Engineer: The target is the UPF0538 protein C2orf76 homolog from Danio rerio: MMCDRAVLTVRLVRSFEHRNFKPLVFKDVNLDQTVDEFISFVKQDISVRAGLPPPFRKFDYDTLKIIHQAHGAKTNELVMSLEDDEKLILREGCRLRACGVANETELAFFKMTDYIKFKADPHSEW

The starting antibody Fv, numbered sequentially along each chain, is: VH: QVQLQESGPGLVKPSQTLSLTCSFSGFSSSISDLSFGWIRQPSGKGLEWLAHIHLNDVTHYNPSLKSRLTISKDTSKNQVSLKITSVTAADTAVYFCAREPSPYYDYGSWGQGTLVTVSS VL: DIQMTQSTSSLSASVGDRVTITCRASQSIGYRLNWYQQKPGKAVKLLIYWAAFLQSGVPSRFSGSGSGTDYTLTISSLQQEDFATYFCQQFRSSSYTFGQGTKLEIK

Predicted starting complex, target first:
Amino acid sequence: MMCDRAVLTVRLVRSFEHRNFKPLVFKDVNLDQTVDEFISFVKQDISVRAGLPPPFRKFDYDTLKIIHQAHGAKTNELVMSLEDDEKLILREGCRLRACGVANETELAFFKMTDYIKFKADPHSEW
Amino acid sequence: QVQLQESGPGLVKPSQTLSLTCSFSGFSSSISDLSFGWIRQPSGKGLEWLAHIHLNDVTHYNPSLKSRLTISKDTSKNQVSLKITSVTAADTAVYFCAREPSPYYDYGSWGQGTLVTVSS
Amino acid sequence: DIQMTQSTSSLSASVGDRVTITCRASQSIGYRLNWYQQKPGKAVKLLIYWAAFLQSGVPSRFSGSGSGTDYTLTISSLQQEDFATYFCQQFRSSSYTFGQGTKLEIK
Repeated sequence: MMCDRAVLTVRLVRSFEHRNFKPLVFKDVNLDQTVDEFISFVKQDISVRAGLPPPFRKFDYDTLKIIHQAHGAKTNELVMSLEDDEKLILREGCRLRACGVANETELAFFKMTDYIKFKADPHSEW
Repeated sequence: QVQLQESGPGLVKPSQTLSLTCSFSGFSSSISDLSFGWIRQPSGKGLEWLAHIHLNDVTHYNPSLKSRLTISKDTSKNQVSLKITSVTAADTAVYFCAREPSPYYDYGSWGQGTLVTVSS
Repeated sequence: DIQMTQSTSSLSASVGDRVTITCRASQSIGYRLNWYQQKPGKAVKLLIYWAAFLQSGVPSRFSGSGSGTDYTLTISSLQQEDFATYFCQQFRSSSYTFGQGTKLEIK
């Protein structure tokens, strides 16, 4: 009826410091559902998804943030901006479309307490 | 520094509409980019959350009061408002406005509060 | 609705004491909990957000901990200025709720 079905990429972030993340693709996503409903859907999918390593399956992800493409020259796996949290973190109680999610949006899915710690002392170990 | 100040009528008669405003100073940008809430405290009692307005203008209300509450932003006046219809003595309280500076926490900055008394 | 219970309404302590204030949610809130301090005649002050993170300008003697339904605020060495009422507040749902408050008084 409406153009509200989307393809979204959800990057599971197990660790910011160690860049432990895995992308998952979700098709036919209804952008008029709430953030809470989508989080529940993704968590249920993770629990049964074949090929997902156990550390990614049993982690308590709680927060979604829109990932913007890198701003230019560099393409790397640290492309999630630490800025604009107030606009890019999906507020629970909002609908995906109202939070700025559109077709082909990439989202980081992480534990907020890990993110707050990482922002306070951002460094990568490689 | 961001400062918030509530303004209200002080005294309101039962059945009338209570109108409160919250004025802001110390911002480098418009309040349209900010989220705000209203909280009240009856004398000798705890804090009761009333309403929240998000930076994208999505609103949420205390469900026990939802039919009586309206929160809004007026960017031209740099103000956030709360209206409560059909007031009774139970609405007597100190009313606070507060700003949500980020999605990490709600209400990092509060006003000093304004007392509203509902009396015949 | 998620009910927040602070089972202790009043607590007496002396300067230098270690004080723990508890807060229990009626269901799991996943660290979505703030602590506030209220003194008469002063604006309410945010102390702790996301259960454990100290707001800027808050002394390091304040700390928060907990998970699931059970959360605590700890003051490691009580100072004269810490006598106040303390509220927890959940933001797990879009209908925020506060605990009833714990008044910390001079023994």

Analyst: All structures and binding outcomes here are computational estimates, and none has been measured.

Engineer: What does heavy-chain H54E do?

Analyst: It ties with the parent by the score, so histidine stays. Glutamate still lies against target R91 and adds a salt bridge, but light-chain Y96 loses its hydrogen bond to that arginine, perhaps offsetting the gain.

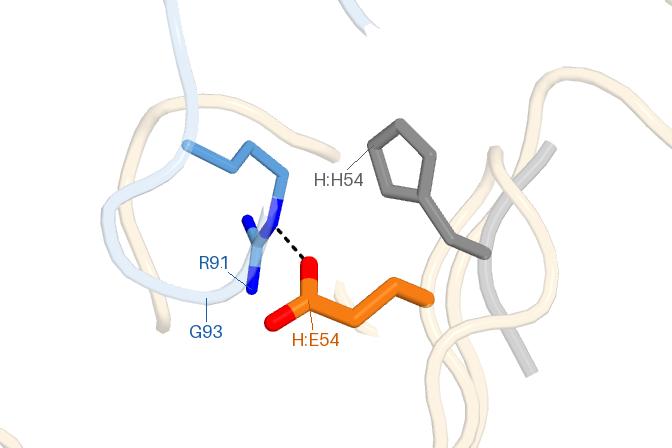
Heavy-chain H54E with target R91 and G93, showing the old side chain in gray, the new in orange and the target in blue. Throughout, dashed lines are the polar contacts of just the one model drawn; the discussion ignores those that don't recur across predictions.

Engineer: And light-chain Y31D?

Analyst: That is inferior by the score. Tyrosine grazes target D60, K111 and T113, whereas the shorter aspartate reaches only T113. Heavy-chain H52 and H54 also lose contacts with target R91.

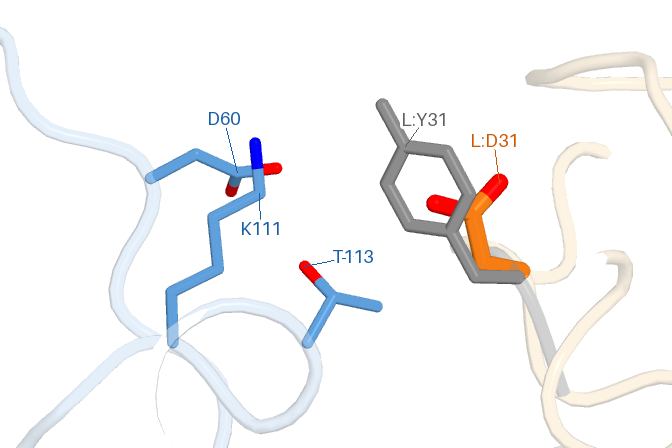
Light-chain Y31D with target D60, K111 and T113.

Engineer: How about heavy-chain E100Q with light-chain R32K/F53W?

Analyst: By the score, it is far inferior. Neutral glutamine reduces a salt bridge with target R91 to a hydrogen bond, lysine fails to keep the bridge to target E92, and tryptophan loses target T113. Broken charge pairs are a plausible cause, though no substitution is isolated.

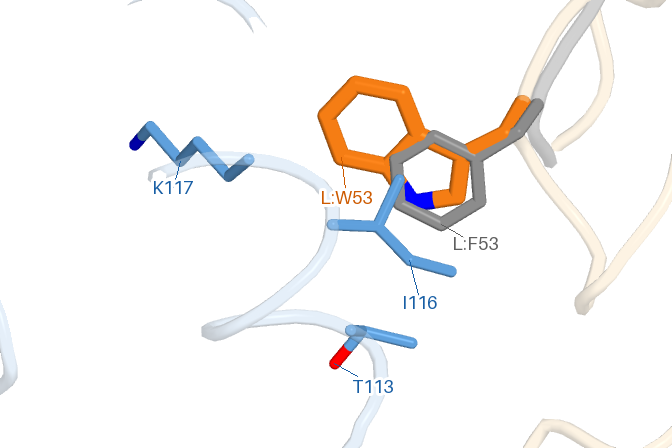
Light-chain F53W with target T113, I116 and K117.

Engineer: What comes of heavy-chain D106N with light-chain S93G/S94G?

Analyst: This step is superior and becomes the parent. Neither serine has a steady contact, but light-chain G93 hydrogen-bonds to target E92 through its backbone, and G94 brushes the same residue. Glycine's flexibility may let the loop settle closer, although light-chain R92 loses its bridge to target E92. The heavy-chain substitution makes no lasting contact, yet could contribute.

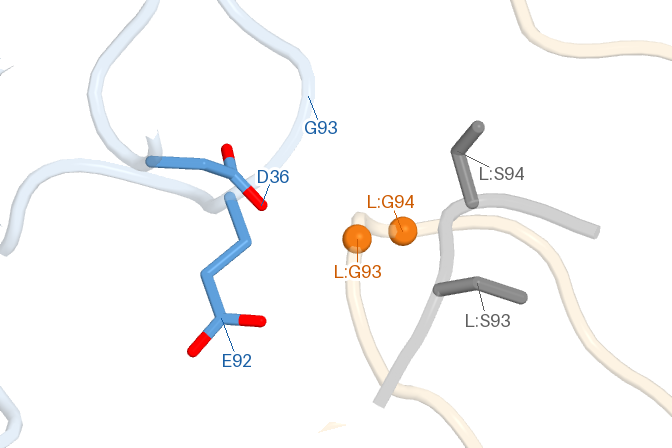
Light-chain S93G/S94G with target D36, E92 and G93.

Engineer: And heavy-chain D33E with light-chain F53H/G93S?

Analyst: It is probably inferior, so the parent stands. Glutamate only skims target E86 and K87, and histidine keeps phenylalanine's partners. Serine retains the backbone bond and adds a hydrogen bond to target D36. These contacts offer no clear explanation.

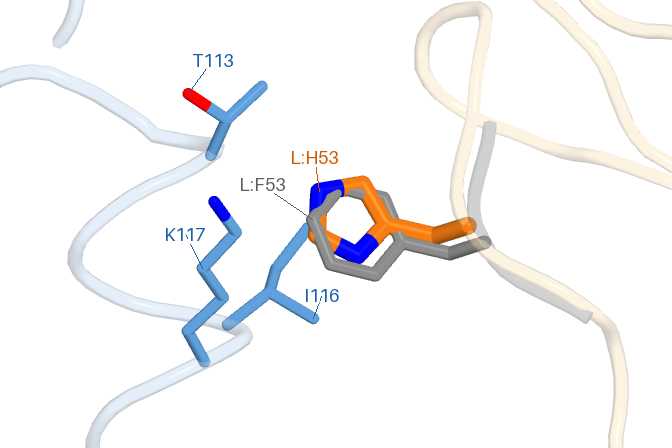
Light-chain F53H with target T113, I116 and K117.

Engineer: What about heavy-chain Y104L with light-chain Y31S/G93N?

Analyst: The result is about level, and nothing carries forward. Leucine covers target M112 and I116 as tyrosine does, suggesting that this hydrophobic patch accepts a nonaromatic partner. Serine gives up only glancing contacts, and asparagine preserves the backbone bond to target E92.

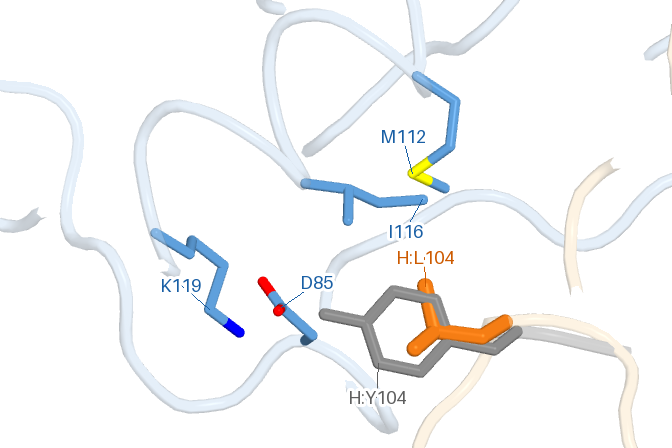
Heavy-chain Y104L with target D85, M112, I116 and K119.

Engineer: How does heavy-chain D33E/V58E with light-chain S95T fare?

Analyst: Superior by the score, it replaces the parent. Where valine only grazes target C94, heavy-chain E58 rests against C94 and A98 and hydrogen-bonds to the backbone of target R95. Heavy-chain E33 turns a faint contact with target K87 into a salt bridge, while threonine stays clear of the target. Longer acidic side chains may suit this region, but the credit cannot be divided.

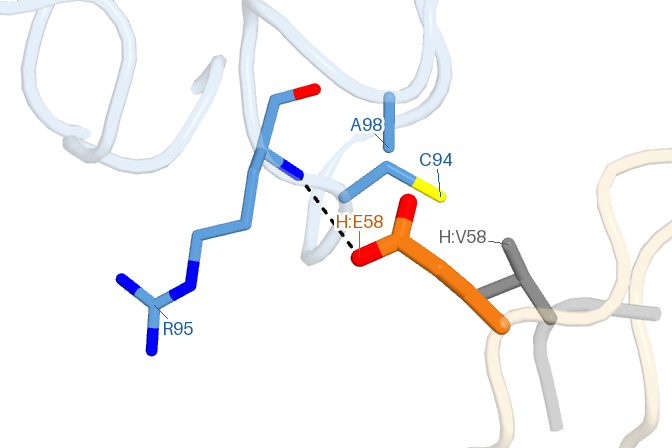
Heavy-chain V58E with target C94, R95 and A98.

Engineer: And heavy-chain E58V/G108D with light-chain F53H?

Analyst: It roughly matches the parent, which stays. Valine keeps target C94 but loses A98 and R95, histidine preserves its position's contacts, and aspartate has no steady partner. Either the losses cost little or another substitution compensates.

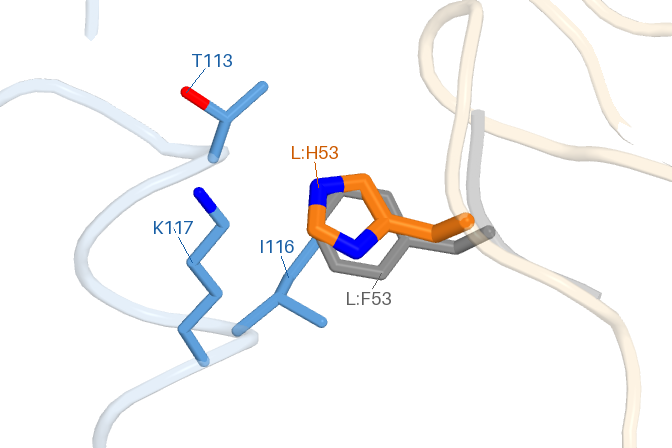
Light-chain F53H beside target T113, I116 and K117.

Engineer: What happens with heavy-chain E58V/T59K and light-chain G94S?

Analyst: That combination is far inferior. Valine again loses target A98 and R95, and lysine finds no partner. Serine loses glycine's backbone hydrogen bond to target R91, and heavy-chain H52 and H60 lose their bonds to it too, though H54 gains one. Disruption around that arginine may be responsible, but no single substitution can be blamed.

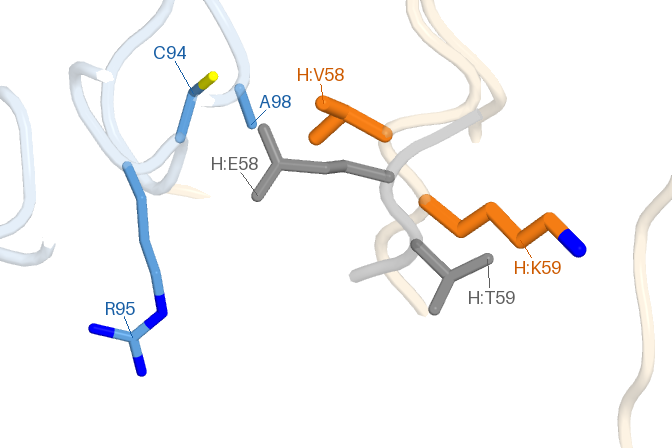
Heavy-chain E58V/T59K with target C94, R95 and A98.

Engineer: What does light-chain F53H do alone?

Analyst: The score is essentially unchanged, and phenylalanine remains. Either ring lies against target T113, I116 and K117, so this helical surface appears to tolerate a smaller, more polar ring.

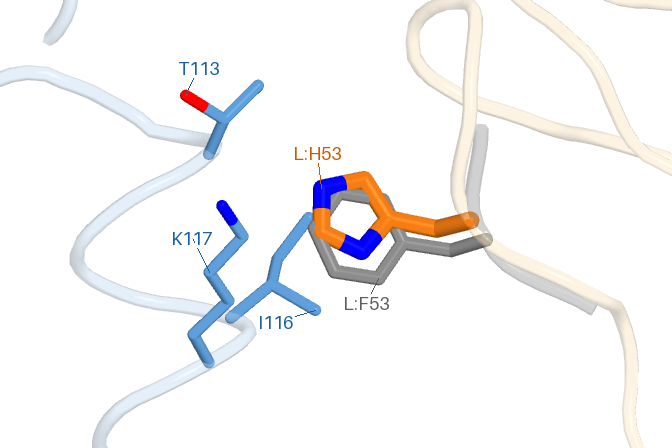
Light-chain F53H against target T113, I116 and K117.

Engineer: And light-chain G93S alone?

Analyst: It is inferior by the score. Serine keeps the backbone bond to target E92 and adds a hydrogen bond to target D36. Elsewhere, however, heavy-chain E58 loses its bond to target R95, heavy-chain Y104 leaves target M112, and light-chain Y31 leaves target T113. The local gain may come at the expense of the overall fit.

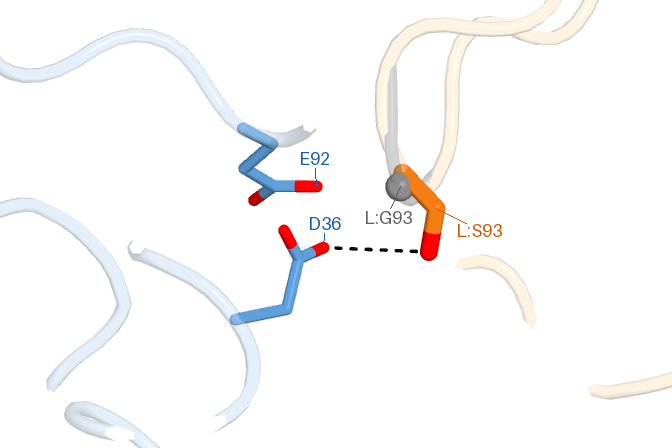
Light-chain G93S with target D36 and E92.

Engineer: How about heavy-chain E33D/E58V with light-chain G93S?

Analyst: This step is also inferior. Aspartate still bridges to target K87, but valine loses target A98 and R95, and heavy-chain H52 lets go of target R91. Serine again reaches target D36 and, given its effect alone, may account for part of the decline.

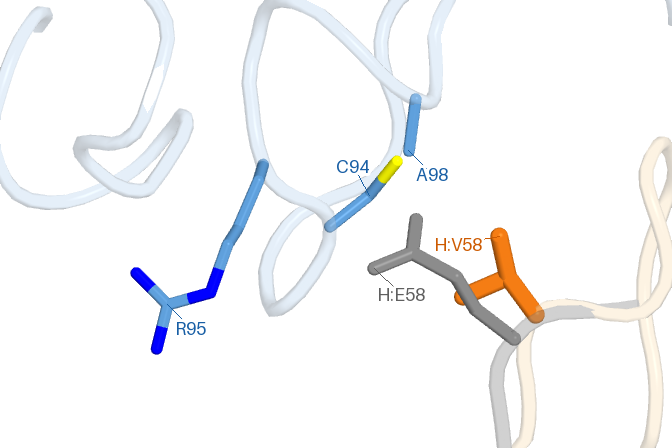
Heavy-chain E58V with target C94, R95 and A98.

Engineer: And heavy-chain E33D/E58V/Y105K?

Analyst: It comes out about even and is not kept. Aspartate holds the bridge to target K87, valine only brushes target C94 and A98, and lysine loses tyrosine's contacts with target R91 and E92. New contacts with target E86 and K87 may compensate.

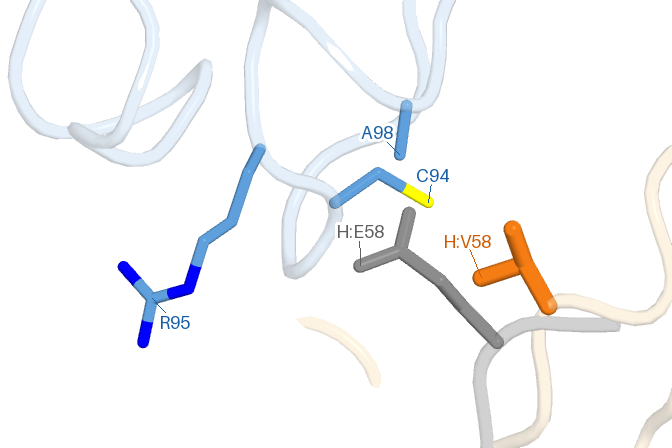
Heavy-chain E58V beside target C94, R95 and A98.

Engineer: What does heavy-chain G108D do alone?

Analyst: It is slightly superior by the score and is kept. Neither residue touches the target steadily, so the contacts do not explain the gain.

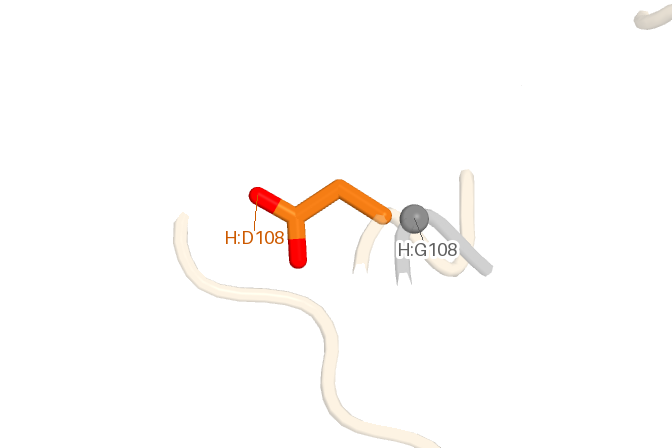
Heavy-chain G108D, with no target residue near enough to draw.

Engineer: Which design is best overall?

Analyst: The one carrying heavy-chain D33E/V58E/D106N/G108D and light-chain S93G/S94G/S95T. It is far superior to the start by the score, with a confidently predicted interface: VH: QVQLQESGPGLVKPSQTLSLTCSFSGFSSSISELSFGWIRQPSGKGLEWLAHIHLNDETHYNPSLKSRLTISKDTSKNQVSLKITSVTAADTAVYFCAREPSPYYNYDSWGQGTLVTVSS VL: DIQMTQSTSSLSASVGDRVTITCRASQSIGYRLNWYQQKPGKAVKLLIYWAAFLQSGVPSRFSGSGSGTDYTLTISSLQQEDFATYFCQQFRGGTYTFGQGTKLEIK

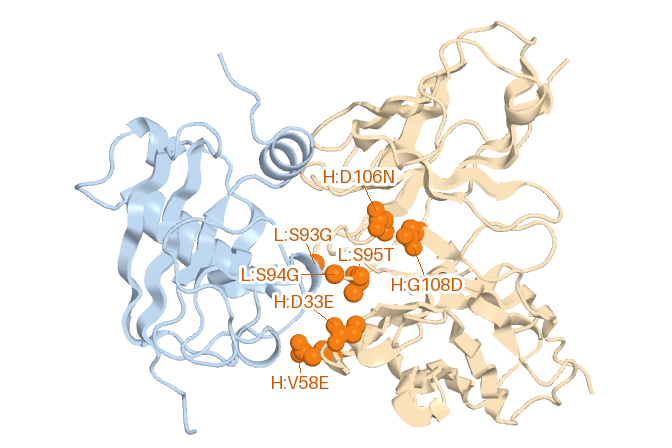
The final complex, with the target pale blue, the binder pale orange and side chains that differ from the start as orange spheres.

Engineer: What does this target want from a binder?

Analyst: The predictions favor opposite charges and hydrogen bonds around target R91 and E92. Heavy-chain E100 pairs with the arginine, supported by heavy-chain H52 and H60 and light-chain Y96, while light-chain R32 pairs with the glutamate. Glycines at light-chain 93 and 94 add backbone bonds, although asparagine at 93 is tolerated in one combination.

On the target helix bearing M112 and I116, the models favor rings or hydrophobic side chains: light-chain Y49 and W50, phenylalanine or histidine at light-chain 53, and tyrosine or possibly leucine at heavy-chain 104. Heavy-chain E58 complements target R95, though some valine combinations do about as well.

They disfavor aspartate at light-chain 31, serine at light-chain 93, and combinations that break the central salt bridges or the backbone bond from light-chain 94. An extra polar contact is not enough to improve predicted binding when it displaces others.